Mutations in a nanobody directed at a bacterial DUF2513 protein

A phenylalanine on a helix is the landmark of the site studied here. It has a second phenylalanine beside it and charged residues on either side, and it belongs to the target, a bacterial DUF2513 domain-containing protein. All structures and effects on binding described below are computed predictions, not measurements.

Target sequence: MKRDMDLVRKLLFFFEEKESPRHVAIPPIEGYDDRTIKTHLVLLHDAGLLRCEPVRSRSSERVIYVLPFELTWAGHDFVQTMRSDTLWKKAKTHVLKPGASWSFEILKEWAKQEIKEKLGMSGSS

Starting nanobody sequence: EVQLVESGGGVVQPGGSLRLSCVASRIGYRIRIAAWYRQTPGNQRDWLATIYSFGTAYYADSVKGRFTVSRDNAKNTVYLQMNSLRPEDTALYYCRDSLKGYWGQGTLVTVSS

The two are predicted to dock like this:
């Protein structure tokens, strides 16, 4: 299953909006089936963006699924960095494209440069 | 318990426009994640659009470019602007609080000449 970065963003927005301290096993994200959502929750846990309680296989310690609670500090940074729809569309094309290797730190640095260019801060008078 | 209330439905000719509204029945209740759905007789509800409290919106391909979801957080109201309406847009339109799972009773939109 490929990572769907729009689903990643929607999931992070959901947990930003969530006020309850309880986990939400399957956030209701329109346009996605439960299996796809659950797979992405594991990916968000692995990436350190979502604070979860993992459920592991007894024999392999492999994570089978997660019980997600809230954004981590890094999860909040991701959401704040990628809140602009214009910036998000550019990020999908330039940083998050399929088959490309990226990290949250690369995404943040790219976003800083895009904001500087948009504000005209790359030059001085 | 919170009830969502849709309004703005009616009869309109093909090519016309309508704006639907959604509010919560309880004063002070904030709809954080709102979605619009529609339903024709004998079919399941179809998702149309979702809007988050900060204004980011997502659309089903079937309505992208014709429908715009928006919100006024000061009025705690969610809107669906429907343009270039077609007879196949005739349906009962529902507002949903996607975070809490609340539904409205729906507002009927009829597109006919």
């Amino acid at each position: 299953m490929k990572r769907d970065m729009d689903l990643v963003r929607k999931l992070l927005f959901f947990f930003e909006e969530k006020e309850s301290p309880r986990h939400v096993a399957i956030p209701p994200i329109e346009g996605y089936d439960d299996r796809t959502i659950k797979t992405h929750l594991v990916l968000l846990h692995d990436a350190g963006l979502l604070r979860c309680e993992p459920v592991r296989s007894r024999s392999s310690e492999r994570v089978i699924y997660v019980l997600p609670f809230e954004l981590t500090w890094a999860g909040h940074d991701f959401v704040q960095t990628m809140r602009s729809d214009t910036l998000w569309k550019k990020a999908k094309t330039h940083v998050l494209k399929p088959g490309a290797s990226w990290s949250f730190e690369i995404l943040k640095e790219w976003a800083k440069q895009e904001i500087k260019e948009k504000l005209g801060m790359s030059g001085s008078s | 318990e919170v009830q969502l209330v849709e309004s703005g439905g009616g009869v309109v000719q093909p090519g016309g426009s309508l704006r639907l509204s959604c509010v919560a029945s309880r004063i002070g209740y904030r709809i954080r994640i709102a979605a619009w759905y529609r339903q024709t007789p004998g079919n399941q509800r179809d998702w149309l659009a979702t809007i988050y409290s900060f204004g980011t919106a997502y659309y089903a391909d079937s309505v992208k470019g014709r429908f715009t979801v928006s919100r006024d957080n000061a009025k705690n109201t969610v809107y669906l602007q429907m343009n270039s309406l077609r007879p196949e847009d005739t349906a009962l339109y529902y507002c949903r609080d996607s975070l809490k799972g609340y539904w409205g009773q729906g507002t009927l939109v009829t597109v006919s000449s």

Numbering is sequential along each chain, with no antibody scheme applied. The landmark is the target's Phe13, which shares its helix with Arg9, Lys10, Phe14, Glu16 and Glu17. Loops contribute Lys18, Glu19, Pro28 and Glu30, and another helix supplies Arg83. Each mutation is made in the nanobody, on the best design so far, which is initially the starting sequence.

The I33H mutant is likely to bind the target far less avidly than the starting design. The nanobody's Ile33, in CDR1, rests against the target's Phe14 and Glu17, whereas the histidine mutant has no reliably modelled placement. A flat, polar ring is probably a poor substitute for a branched hydrocarbon beside Phe14.

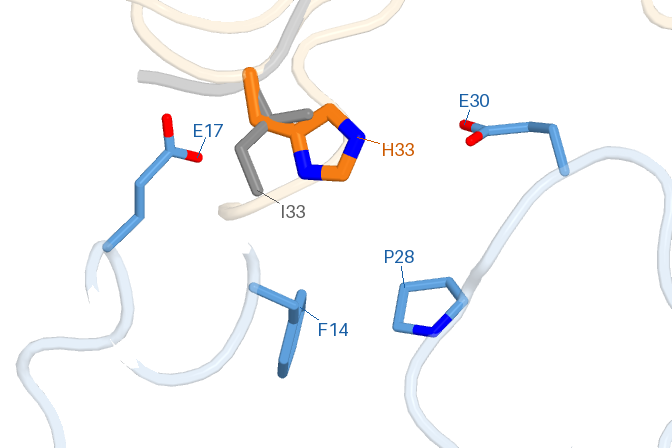
The I33H site, with the old side chain in gray, the new one in orange and the target's Phe14, Glu17, Pro28 and Glu30 in blue. Dashes in these pictures mark polar contacts in a single prediction; the text follows the consensus of the predictions, so the two can differ.

Upon Y52V, the complex is predicted to form much less readily. Tyr52, in the nanobody's CDR2, lies against the target's Phe13, and with valine the arrangement of the two proteins becomes uncertain. The short side chain presumably cannot cover the surface that the ring does.

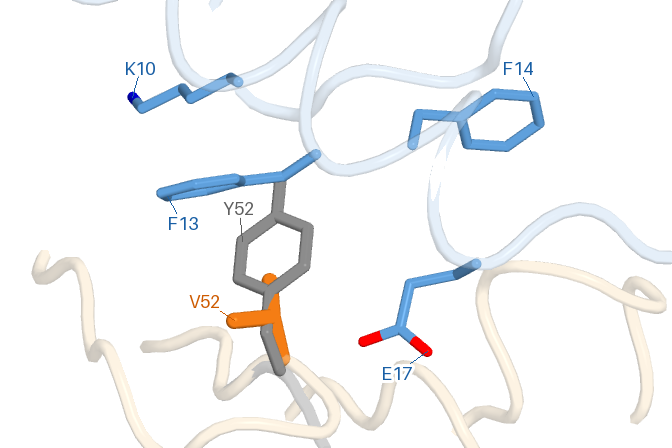
Y52V laid onto the earlier design's pose, with the target's Lys10, Phe13, Phe14 and Glu17.

The interface of the L99H mutant is likely much poorer than that of the best design so far. Leu99, in CDR3, contacts the target's Phe14 and Lys18, and histidine leaves no dependable model of the complex. As at position 33, the result suggests that Phe14 prefers a nonpolar neighbour.

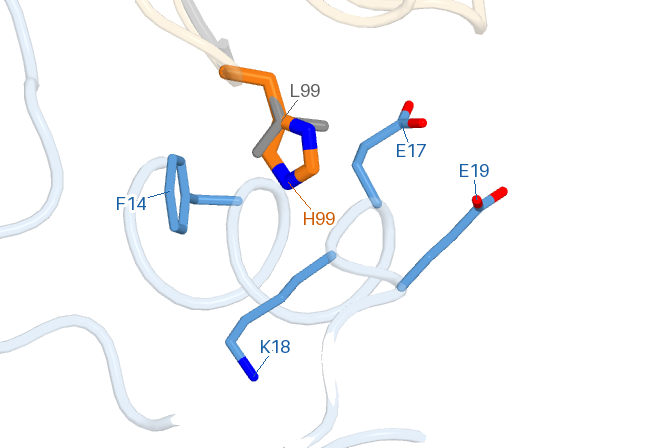
L99H beside the target's Phe14, Glu17, Lys18 and Glu19.

Y58Q is expected to weaken binding greatly. The nanobody's Tyr58, in CDR2, hydrogen bonds to the target's Arg9 and leans on Lys10, but the mutant cannot be positioned with confidence. Glutamine can also make hydrogen bonds, so the more likely loss is the broad ring against the lysine side chain.

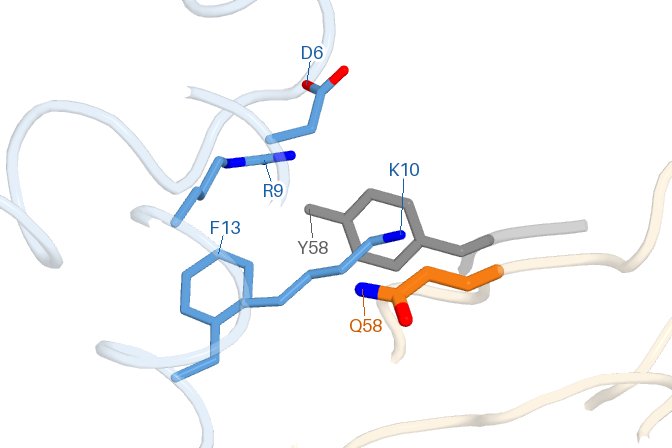
Y58Q with the target's Asp6, Arg9, Lys10 and Phe13.

With S98W, the complex is predicted to form less readily. Ser98, in CDR3, only grazes the target's Pro28 and Glu30, and the tryptophan mutant has no well-defined binding mode. There may be too little room beside this loop for so large a ring system.

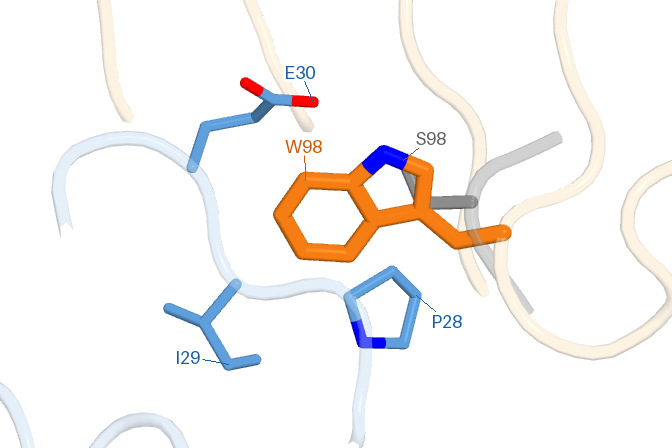
S98W next to the target's Pro28, Ile29 and Glu30.

For R32M, the interface is likely worse than that of the best design so far. Arg32, in CDR1, forms salt bridges with the target's Glu17 and Glu19 and lies along the latter. Methionine is long but uncharged, and its mutant is not reliably placed, although this alone does not show that the charge is required.

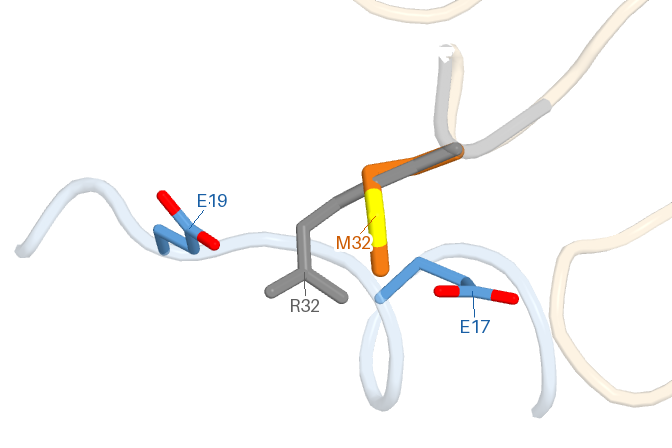
R32M laid onto the earlier design's pose, with the target's Glu17 and Glu19.

The R32H mutant is likely to bind far less avidly than the best design so far. Histidine is shorter than arginine and mostly neutral, so it is unlikely to reproduce the salt bridges to the target's two glutamates. With no trustworthy model, lost attraction cannot be separated from an awkward fit of the ring.

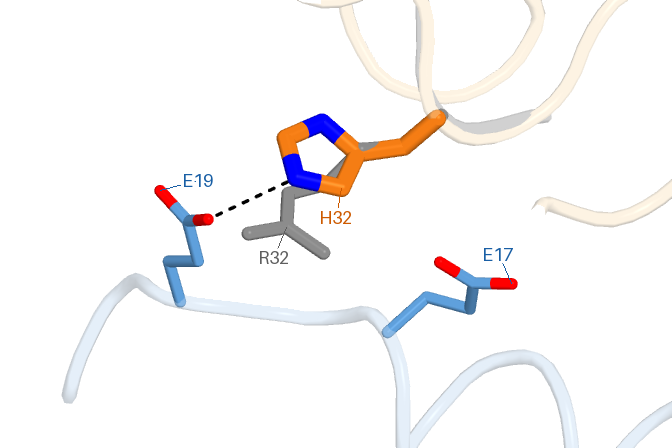
R32H near the target's Glu17 and Glu19.

Upon Y52L, the computed complex forms much less readily. In place of the tyrosine's contact with the target's Phe13, there is again no settled arrangement. Leucine is larger than valine and also hydrophobic, which suggests that the position needs the shape of an aromatic ring.

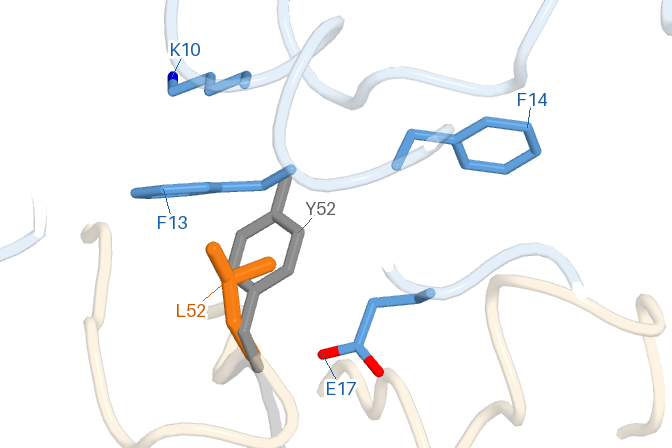
Y52L laid onto the earlier design's pose, with the target's Lys10, Phe13, Phe14 and Glu17.

The F54R interface is likely poorer than that of the best design so far. Phe54, in CDR2, sits against the target's Phe13 and Arg83. Arginine gains a salt bridge to Glu16 and still touches Arg83, but it gives up Phe13 and brings two positive charges close together. In this design the costs appear to outweigh the gain.

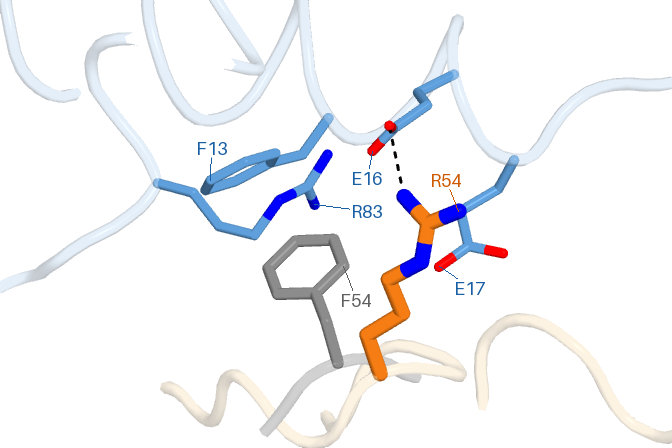
F54R among the target's Phe13, Glu16, Glu17 and Arg83.

Y58R is expected to make the nanobody bind much less avidly. Tyrosine's contacts with the target's Arg9 and Lys10 give way to an uncertain placement. Like glutamine, arginine lacks the aromatic ring, and its charge may also be repelled by these two basic residues. With none of these mutations retained, the starting sequence remains the best design so far.

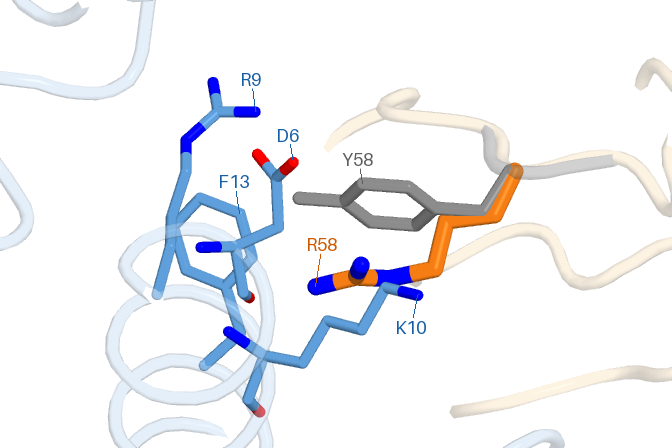
Y58R laid onto the earlier design's pose, with the target's Asp6, Arg9, Lys10 and Phe13.

Upon S98I, the complex is predicted to form more readily. Where serine skims the target's Pro28 and Glu30, isoleucine lightly touches Phe14 and Pro28. Elsewhere, the nanobody's Tyr52 gains a hydrogen bond to the backbone of the target's Lys10, and its Leu99 now reaches Glu17. The direct contacts are too slight to explain much, but a modest nonpolar side chain may help its neighbours settle without the bulk of tryptophan. S98I is carried forward.

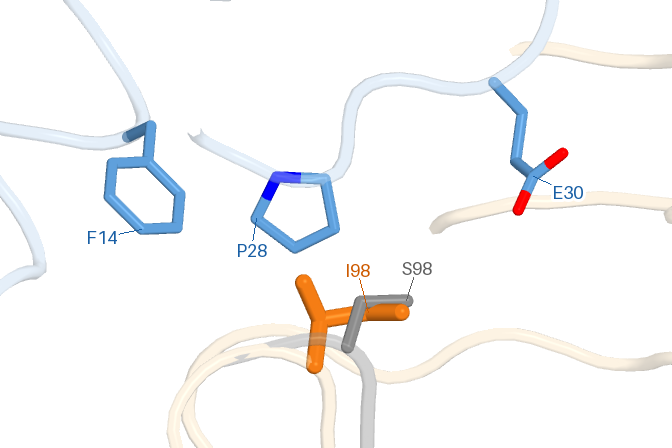
S98I with the target's Phe14, Pro28 and Glu30.

The interface after T56F is likely better than that of the best design so far, the S98I mutant. Thr56, in CDR2, touches only the target's Phe13, while phenylalanine spans both Phe13 and Lys10, plausibly burying more nonpolar surface. The nanobody's Tyr52 also comes to rest on Phe14, and its Ile98 closes on Pro28. Tyr58 loses its hydrogen bond to the target's Arg9, which therefore seems dispensable. T56F is kept alongside S98I.

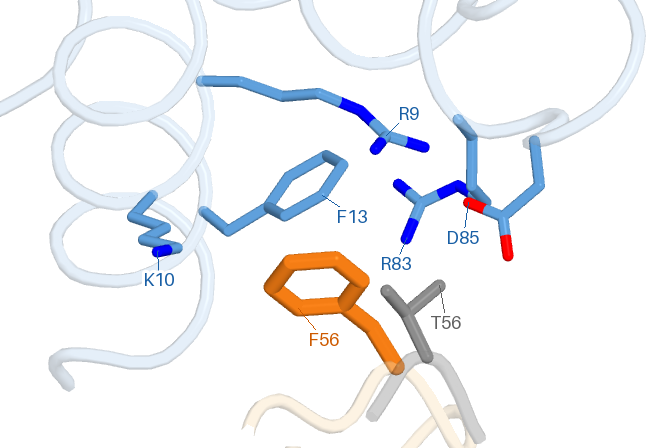
T56F with the target's Arg9, Lys10, Phe13, Arg83 and Asp85.

The R32G mutant is likely to bind about as well as the best design so far. Arginine here makes salt bridges to the target's Glu17 and Glu19 and a hydrogen bond to the Glu17 backbone, whereas glycine merely brushes Glu17. The nanobody's Tyr58 gains a hydrogen bond to the backbone of the target's Glu30. The salt bridges are thus apparently not essential in this design. Methionine and histidine may have fitted badly, or the starting design may have been less tolerant; the contacts do not say which. Arg32 stays.

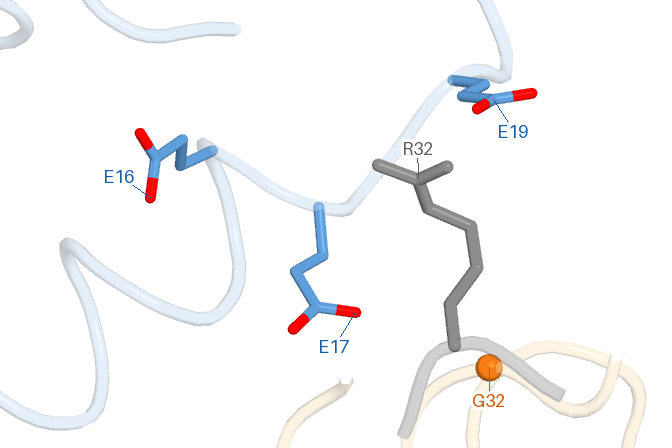
R32G near the target's Glu16, Glu17 and Glu19.

With Y52F, the complex is expected to form about as readily as before. Phenylalanine preserves the tyrosine's contacts with the target's Phe13, Phe14 and Glu17 but loses the hydrogen bond to the Lys10 backbone, while the nanobody's Tyr58 again bonds to the backbone of Glu30. Taken with the valine and leucine mutants of the starting design, this suggests that the ring matters more than its hydroxyl. The mutation is not adopted.

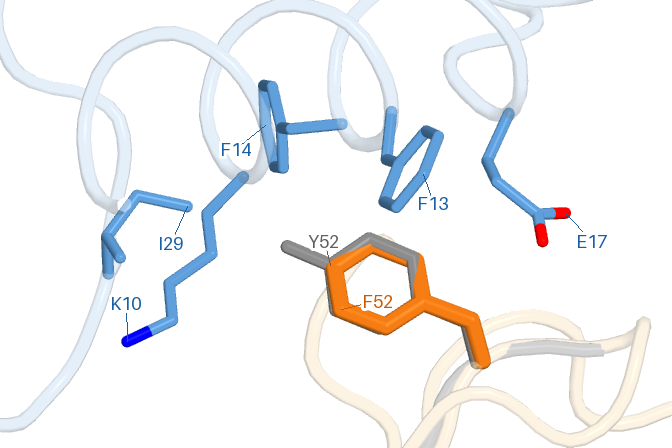
Y52F with the target's Lys10, Phe13, Phe14, Glu17 and Ile29.

When F54R is made on the S98I/T56F design, its interface is likely about equal to that of the best design so far. As before, arginine trades contact with the target's Phe13 for a salt bridge to Glu16 and sits near the like charge of Arg83. The nanobody's Leu99 also loses touch with the target's Lys18. The exchange may cost less now that Phe56 covers Phe13, though no mutant isolates this. Phe54 is retained.

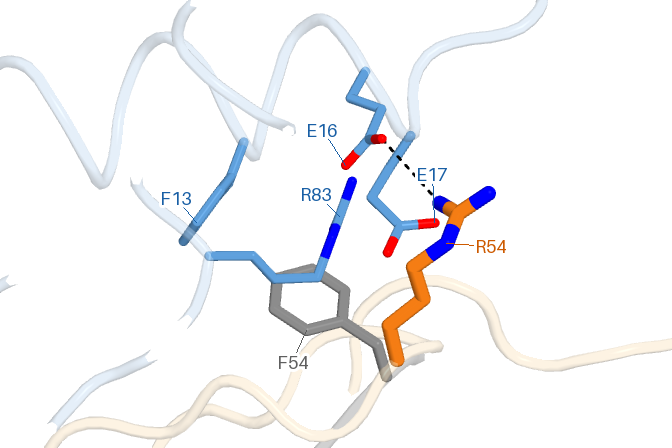
F54R on the S98I/T56F design, with the target's Phe13, Glu16, Glu17 and Arg83.

The I98V mutant is likely to bind about as avidly as the best design so far. Valine rests on the target's Pro28 just as isoleucine does, so the extra carbon of isoleucine seems to add little. Ile98 is left in place.

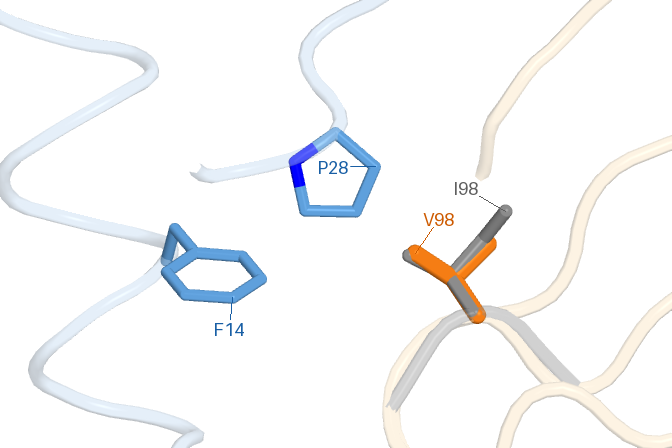
I98V beside the target's Phe14 and Pro28.

The best design overall carries S98I and T56F. Its interface is modelled with confidence, and it is predicted to bind far better than the starting nanobody.

Final nanobody sequence: EVQLVESGGGVVQPGGSLRLSCVASRIGYRIRIAAWYRQTPGNQRDWLATIYSFGFAYYADSVKGRFTVSRDNAKNTVYLQMNSLRPEDTALYYCRDILKGYWGQGTLVTVSS

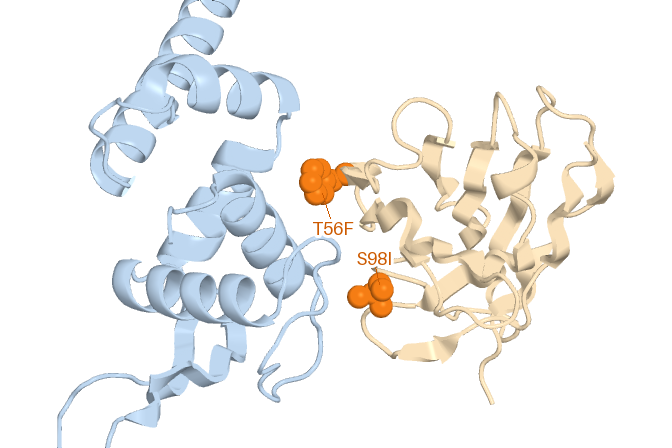
The whole final complex, with the target in pale blue, the nanobody in pale orange and the side chains that differ from the start as orange spheres.

For this target, the predictions favor a binder that covers Phe13, Phe14 and the side chain of Lys10 with aromatic and aliphatic groups. In the nanobody, this means tyrosine or phenylalanine at position 52, phenylalanine at 56 and tyrosine at 58, with Ile33 and Leu99 against the target's Phe14. Position 98 is best served by isoleucine or valine beside the target's Pro28. The final model also has the nanobody's Ser53 hydrogen bonded to the target's Glu17, and its framework residues Tyr37 and Trp47 against Glu30, although no mutant tests these.

Charge pairing appears to count for less. Arg32 and Phe54 suit both the starting and final designs, but the improved nanobody tolerates glycine at 32 or arginine at 54. The predictions argue against histidine at 32, 33 or 99, methionine at 32, valine or leucine in place of the ring at 52, tryptophan at 98, and glutamine or arginine at 58, where the binder faces the target's Arg9 and Lys10.